# Designing a minibinder against peptide deformylase

This site on peptide deformylase poses a problem of mixed chemistry. Hydrophobic and aromatic side chains lie among charged ones, across strands, loops and a short stretch of helix, so a binder has to cover nonpolar surface without stranding the polar groups beside it. All structures here are computed, and every change in binding is a model's estimate rather than a measurement.

Target sequence: MPAQTILQYPHPVLKKVCHTVTAIDEAIRGLIDDLIETMREGPGSVGVAAPQIGVTLRVCVIDVSGSRHGKDNNHGLLLMVNPEIVDRSGNAVMREGCMSVPDYTGDVERSTEVRVRFLDGADGSEREITASGFEAVAIQHEMDHLDGILFLDRIVSIKTGLFRRKNYK

Starting binder: QKYSAEDYKSSSEFFGFLDDGFMKKYKSGISADDIFKEFEKEVLEKDFIIFHHALRNYLLKNLGVKVPPL

The 70-residue binder meets the target mainly through helices 1 and 3. Each round mutates the working design, meaning the best one so far, and is compared with it. Mutations are always in the binder; Y9, P10 and all residues numbered above 70 belong to the target.

## 1. S12A + D19F

Both positions are in helix 1, where S12 rests against target F163 and D19 against K159. With S12A + D19F, the binder is predicted to bind the target far more avidly, and this becomes the working design.

A12 only grazes K159, while F19 lies against both I158 and K159. A phenyl ring probably suits the isoleucine and the lysine's hydrocarbon stem better than a carboxylate does, although the two mutations are not tested separately.

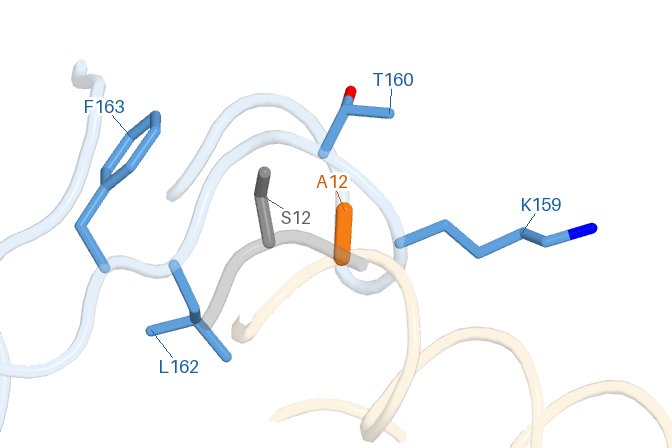
S12A near target K159, T160, L162 and F163, with the old side chain gray, the new one orange and target residues blue. These views use one predicted model apiece and draw its polar contacts as dashes; the text counts only contacts that most of the models share.

## 2. I49V + I50L

In helix 3, I49 contacts target Y9 and P10, and I50 sits against Y104, L152 and L162. Put simply, I49V + I50L is predicted to make the binder stick much less tightly, and the pair is dropped.

The variant has no reliable placement on the target. Both mutations keep hydrophobic character, which suggests that size or branching also matters here.

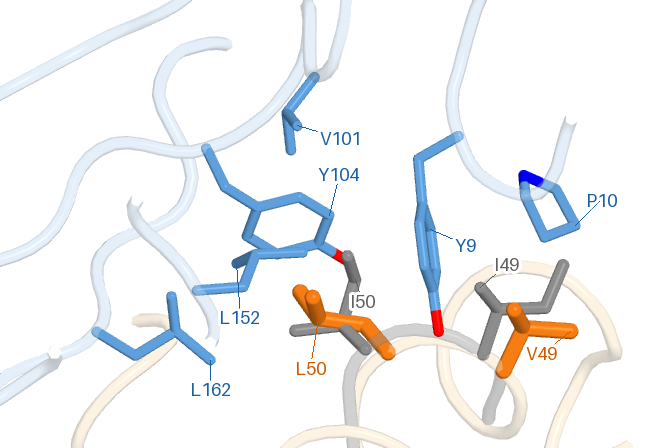
I49V and I50L with target Y9, P10, Y104, L152 and L162.

## 3. D20W + L44M

D20 in helix 1 forms a salt bridge with target K159, and the loop residue L44 brushes Y168. The predicted effect of D20W + L44M on binding is a large impairment, so the working design stays.

W20 hardly reaches K159, and M44 finds no lasting partner. Giving up a charge pair for a ring that packs so little is the likelier cost.

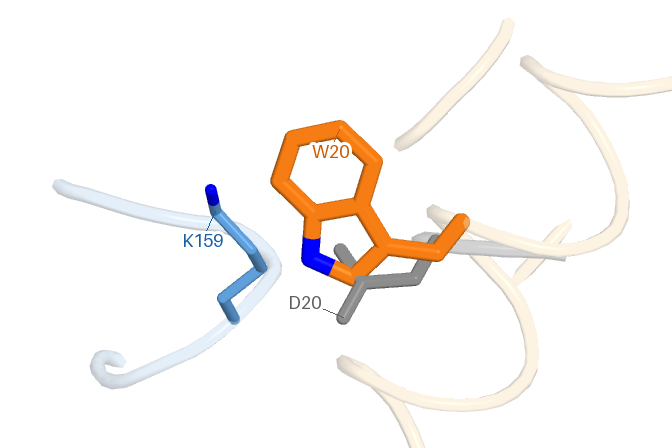
D20W beside target K159.

## 4. A54V + L55M

These neighbours in helix 3 both touch target I158. Relative to the working design, A54V + L55M makes the predicted interaction stronger, and both are carried forward.

V54 reaches L152, I155 and L162 as well as I158, whereas M55 keeps only a glancing contact with I158. The valine's extra methyl groups plausibly fill a hydrophobic hollow that alanine leaves open, though a contribution from methionine cannot be excluded.

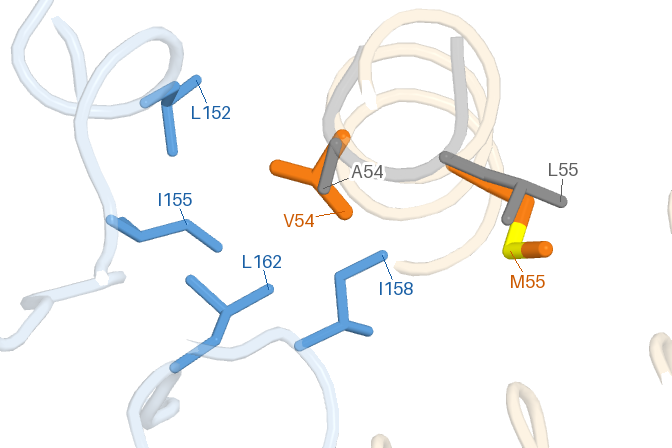
A54V and L55M with target L152, I155, I158 and L162.

## 5. S11W + D47V

S11 in helix 1 touches target F163 and R164 and hydrogen-bonds to the R164 backbone. D47 in helix 3 makes a salt bridge with R164 and hydrogen bonds with Y104, one involving backbone. With S11W + D47V, the binder is expected to bind far less avidly, and neither is kept.

No trustworthy complex emerges. Valine cannot supply the aspartate's charge or side-chain hydrogen bonding, and tryptophan may crowd the space that serine occupies.

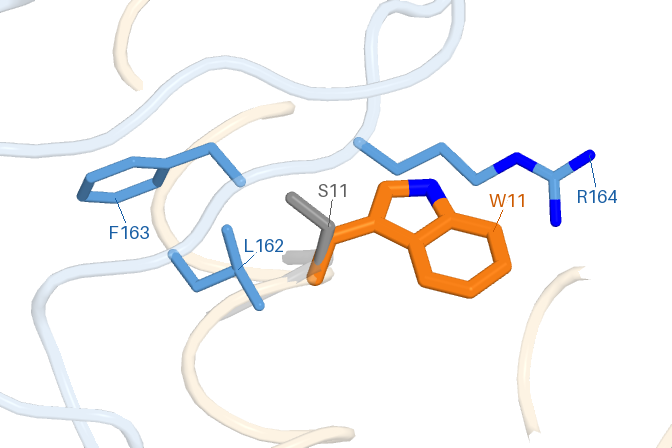
S11W near target L162, F163 and R164.

## 6. D20E + I50K

D20 pairs with target K159, while I50 nestles among Y9, Y104, L152 and L162. In short, D20E + I50K is expected to loosen the binder's hold greatly, and the working design stands.

The model cannot settle on a binding position. Glutamate preserves the charge at 20, so suspicion falls mainly on lysine, whose ammonium group would be costly to bury among hydrophobic side chains.

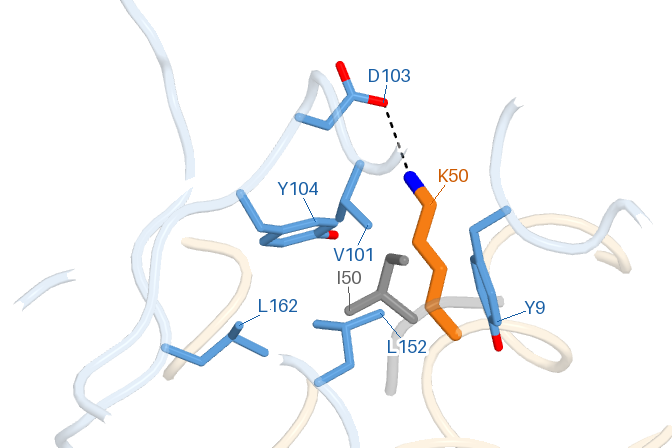
I50K among target Y9, D103, Y104, L152 and L162.

## 7. E6D + F19Y

E6, in the binder's opening loop, forms a salt bridge with target R164, and F19 covers I158 and K159. For E6D + F19Y, the computed verdict is probable impairment, and the pair is set aside.

D6 keeps the salt bridge, but Y19 touches only K159. Binder K46 and D47 also lose their backbone hydrogen bonds with Y104. The added hydroxyl may pull the ring away from I158.

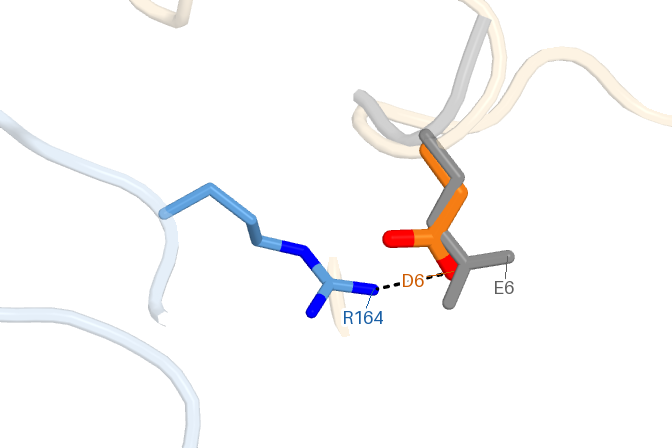
E6D beside target R164.

## 8. F19D + V54A

These mutations restore two starting residues. F19 lies on target I158 and K159, and V54 on L152, I155, I158 and L162. Against the working design, F19D + V54A makes the modelled interaction much weaker, so F19 and V54 remain.

D19 gains a salt bridge with K159 but leaves I158, and A54 retains only I158. The new charge pair apparently cannot repay the hydrophobic packing lost across the two positions.

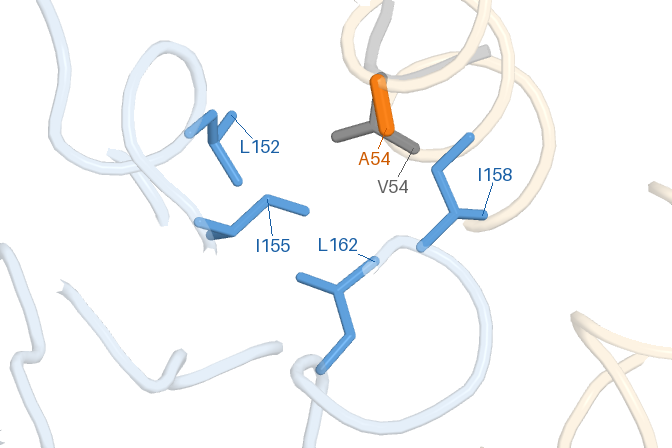
V54A with target L152, I155, I158 and L162.

## 9. D47E + F51P

In helix 3, D47 links target Y104 and R164, and F51 leans on I158. With D47E + F51P, the binder is predicted to bind much less avidly, and the variant is discarded.

Its position on the target is uncertain. Proline lacks the amide hydrogen that a helix needs and may distort this one, while the longer glutamate could misplace the carboxylate. Either might be enough.

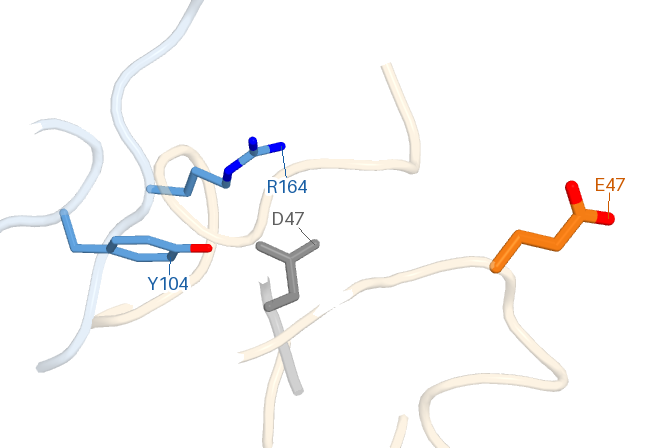
D47E, laid onto the earlier design's pose, with target Y104 and R164.

## 10. L44F + I50E

The loop residue L44 skims target R164, and I50 fits against Y9, Y104, L152 and L162. Put simply, L44F + I50E should, by prediction, make the binder stick far less tightly, and it is not adopted.

There is no dependable pose to inspect. Variants with either sign of charge at 50 have now fared badly, consistent with a nonpolar socket, although the part played by F44 is unresolved.

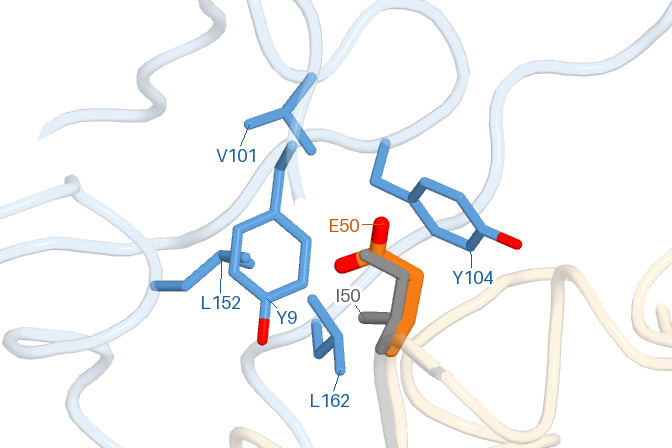
I50E, laid onto the earlier design's pose, among target Y9, Y104, L152 and L162.

## 11. F19M + I50L

F19 contacts target I158 and K159, and I50 contacts Y9, Y104, L152 and L162. The forecast for F19M + I50L is a large impairment, leaving the working design unchanged.

M19 keeps both partners, but L50 loses Y9, and the binder shifts on the target. Leucine at 50 also appears in round 2, so isoleucine's branching close to the backbone may matter, though both leucine variants carry a second mutation.

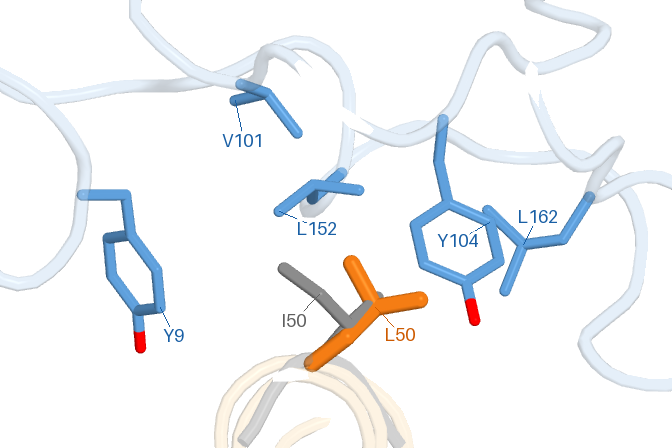
I50L with target Y9, Y104, L152 and L162.

## 12. S11E + K46R

S11 touches target F163 and R164, hydrogen-bonding to the latter's backbone. K46 in helix 3 has a salt bridge with D103 and a backbone hydrogen bond with Y104. Relative to the working design, S11E + K46R leaves the predicted interaction about the same and is not carried forward.

The binder shifts. E11 runs along F163 through K166 and bonds to the K166 backbone, while R46 leaves D103, rests on Y104 and bonds to the Y9 backbone. The new contacts seem roughly to offset the old.

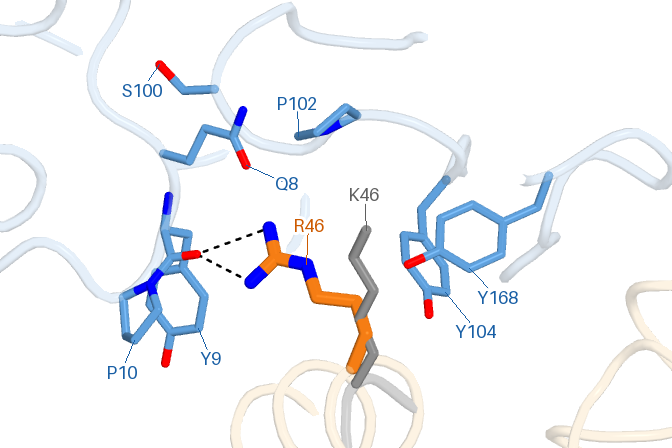
K46R near target Y9, P10, Y104 and Y168.

## 13. Y3P + G16A

Y3, in the opening loop, has no persistent target contact, and G16 in helix 1 just grazes I158 and K159. With Y3P + G16A, the binder is predicted to bind more avidly, and this becomes the working design.

P3 also stays clear of the target, while A16 packs against K159. Binder F14 and F15 gain contact with R164, although I50 loses L162 and F51 loses I158. Alanine may help by adding a methyl group and steadying the helix; an indirect effect of proline is also possible.

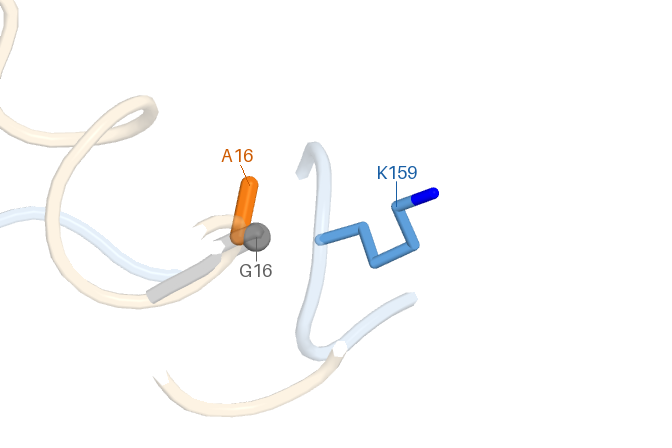
G16A beside target K159.

## 14. Q1E + A5S

Neither of these opening-loop residues holds a steady contact with the target in the working design. In plain terms, Q1E + A5S is predicted to leave the binder sticking about as before, and the pair is not retained.

E1 and S5 likewise find no regular partner, which probably explains the lack of effect.

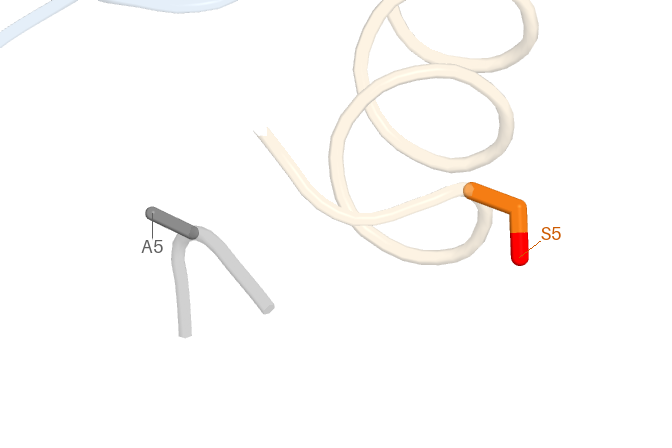
A5S, with the old binder laid onto the new pose and no target residue close enough to draw.

## 15. F15V + A16D

In helix 1, F15 lies against target Y104, L162 and R164, and A16 against K159. The expected result of F15V + A16D is severe impairment, so both are rejected.

V15 touches I158 and L162 but no longer Y104 or R164, and D16 forms a salt bridge with K159. Binder K46 loses its bridge to D103, and both K46 and D47 lose backbone bonds with Y104. The large ring may help seat that neighbouring polar network.

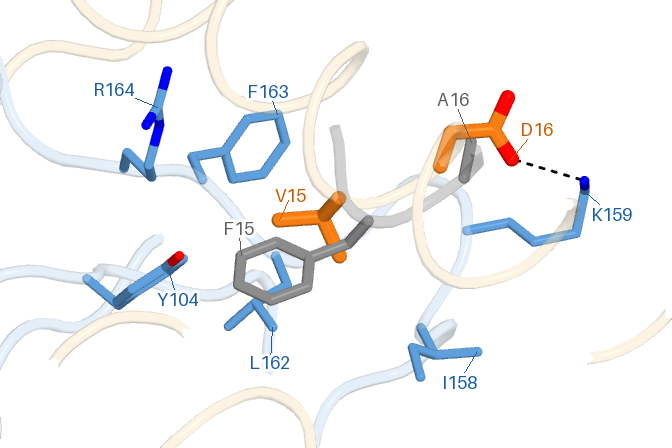
F15V and A16D with target Y104, I158, K159, L162 and R164.

## 16. F15L + K46H

F15 contacts target Y104, L162 and R164. K46 pairs with D103, makes a backbone bond with Y104 and rests on Y168. Compared with the working design, F15L + K46H makes the computed interaction far weaker and is dropped.

L15 holds Y104 and L162 but misses R164, and H46 scarcely meets D103 or Y104. Histidine, shorter and mostly neutral, is a poor substitute for lysine's reach and charge. Since round 12 tolerates losing the D103 bridge when other contacts replace it, the smaller side chain at 15 may share the cost.

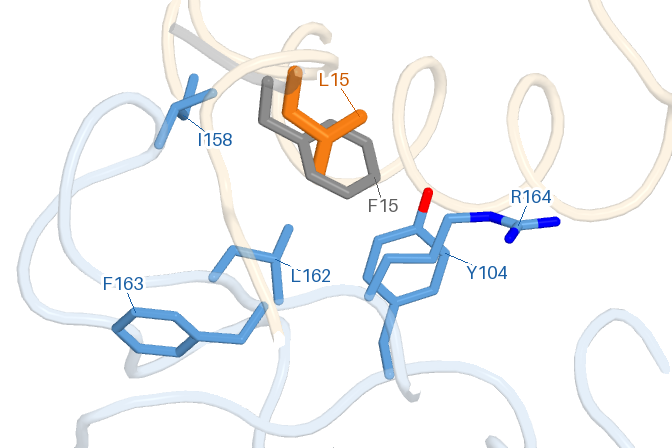
F15L with target Y104, L162, F163 and R164.

## 17. Q1E + A32P

Q1 at the binder's N-terminus and A32 in helix 2 both lie outside the interface. With Q1E + A32P, the binder is expected to bind much as before, and the working design is kept.

Neither new residue engages the target. Proline is apparently tolerated here, perhaps because it sits near the start of its helix.

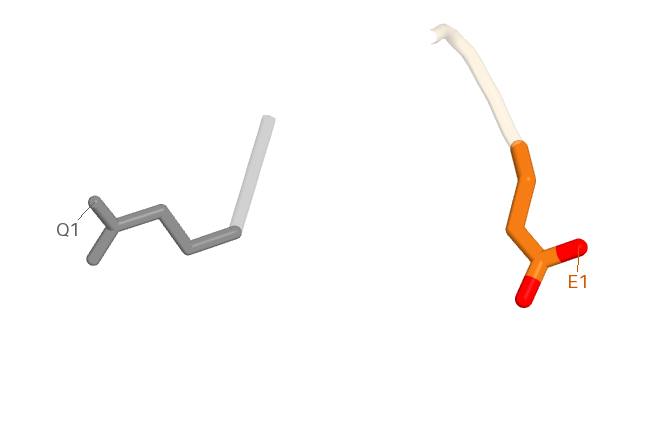
Q1E, with the old binder laid onto the new pose and no target residue near enough to show.

## 18. F19I + K61H

F19 covers target I158 and K159, while K61 in helix 3 lightly touches D153. Put simply, F19I + K61H makes the binder stick less tightly in the model, and it is not taken further.

I19 keeps both partners, and H61 has none. Binder A12 loses F163, and F14 and F15 lose R164. Isoleucine may seat helix 1 differently from a flat ring, but the contacts do not establish which mutation is responsible.

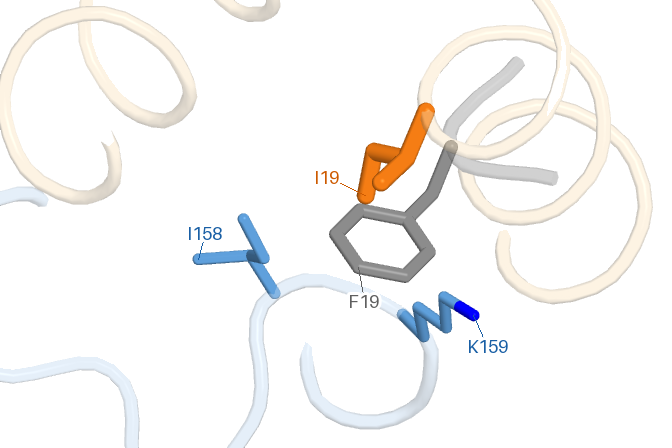
F19I with target I158 and K159.

## 19. Q1E + E38S

Q1 and the helix 2 residue E38 make no sustained contact with the target. The prediction for Q1E + E38S is a probable wash, and the working design stands.

E1 and S38 also remain uninvolved, so the interface presumably feels little of the change in charge.

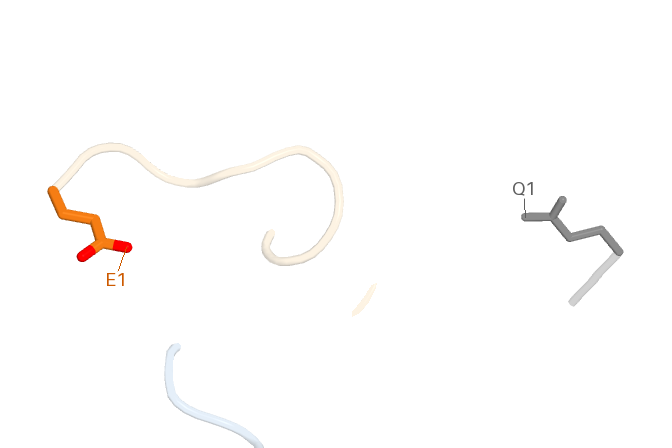
Q1E, with the old binder laid onto the new pose and no target residue within drawing distance.

## The final design

The best design overall comes from round 13 and carries Y3P + S12A + G16A + D19F + A54V + L55M. It is predicted to bind far better than the starting binder, with a confidently modelled interface.

Final binder: QKPSAEDYKSSAEFFAFLFDGFMKKYKSGISADDIFKEFEKEVLEKDFIIFHHVMRNYLLKNLGVKVPPL

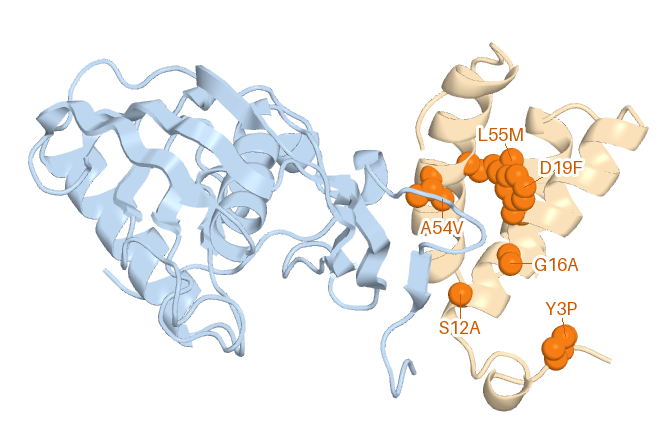
The final complex, with the target pale blue, the binder pale orange and side chains that differ from the start as orange spheres.

## What this target wants from a binder

The predictions favor closely fitted hydrophobic side chains on the patch formed by target Y104, L152, I155, I158 and L162. On binder helix 3, that means isoleucine at 50 and valine at 54, with I49 covering target Y9 and P10. On helix 1, it means phenylalanine at 15 and 19, with alanine at 12 against F163 and at 16 against K159. Because mutations come in pairs, these individual preferences are inferences.

Around that core, the favored design places complementary polar groups. Binder D20 pairs with K159, K46 with D103, and D47 with R164 and Y104, while S11 bonds to the R164 backbone. Binder H53 and N57 hydrogen-bond to D153, though neither is varied. Positions 1, 5, 32 and 38 appear tolerant of the substitutions tried.

The predictions argue against charge or leucine at 50, smaller side chains at 15, proline at 51, and the replacements tried for D20 and D47. They also discourage trading hydrophobic packing for an extra salt bridge: the variants with aspartate at 16 or 19 gain one with K159 yet are predicted to bind much more weakly.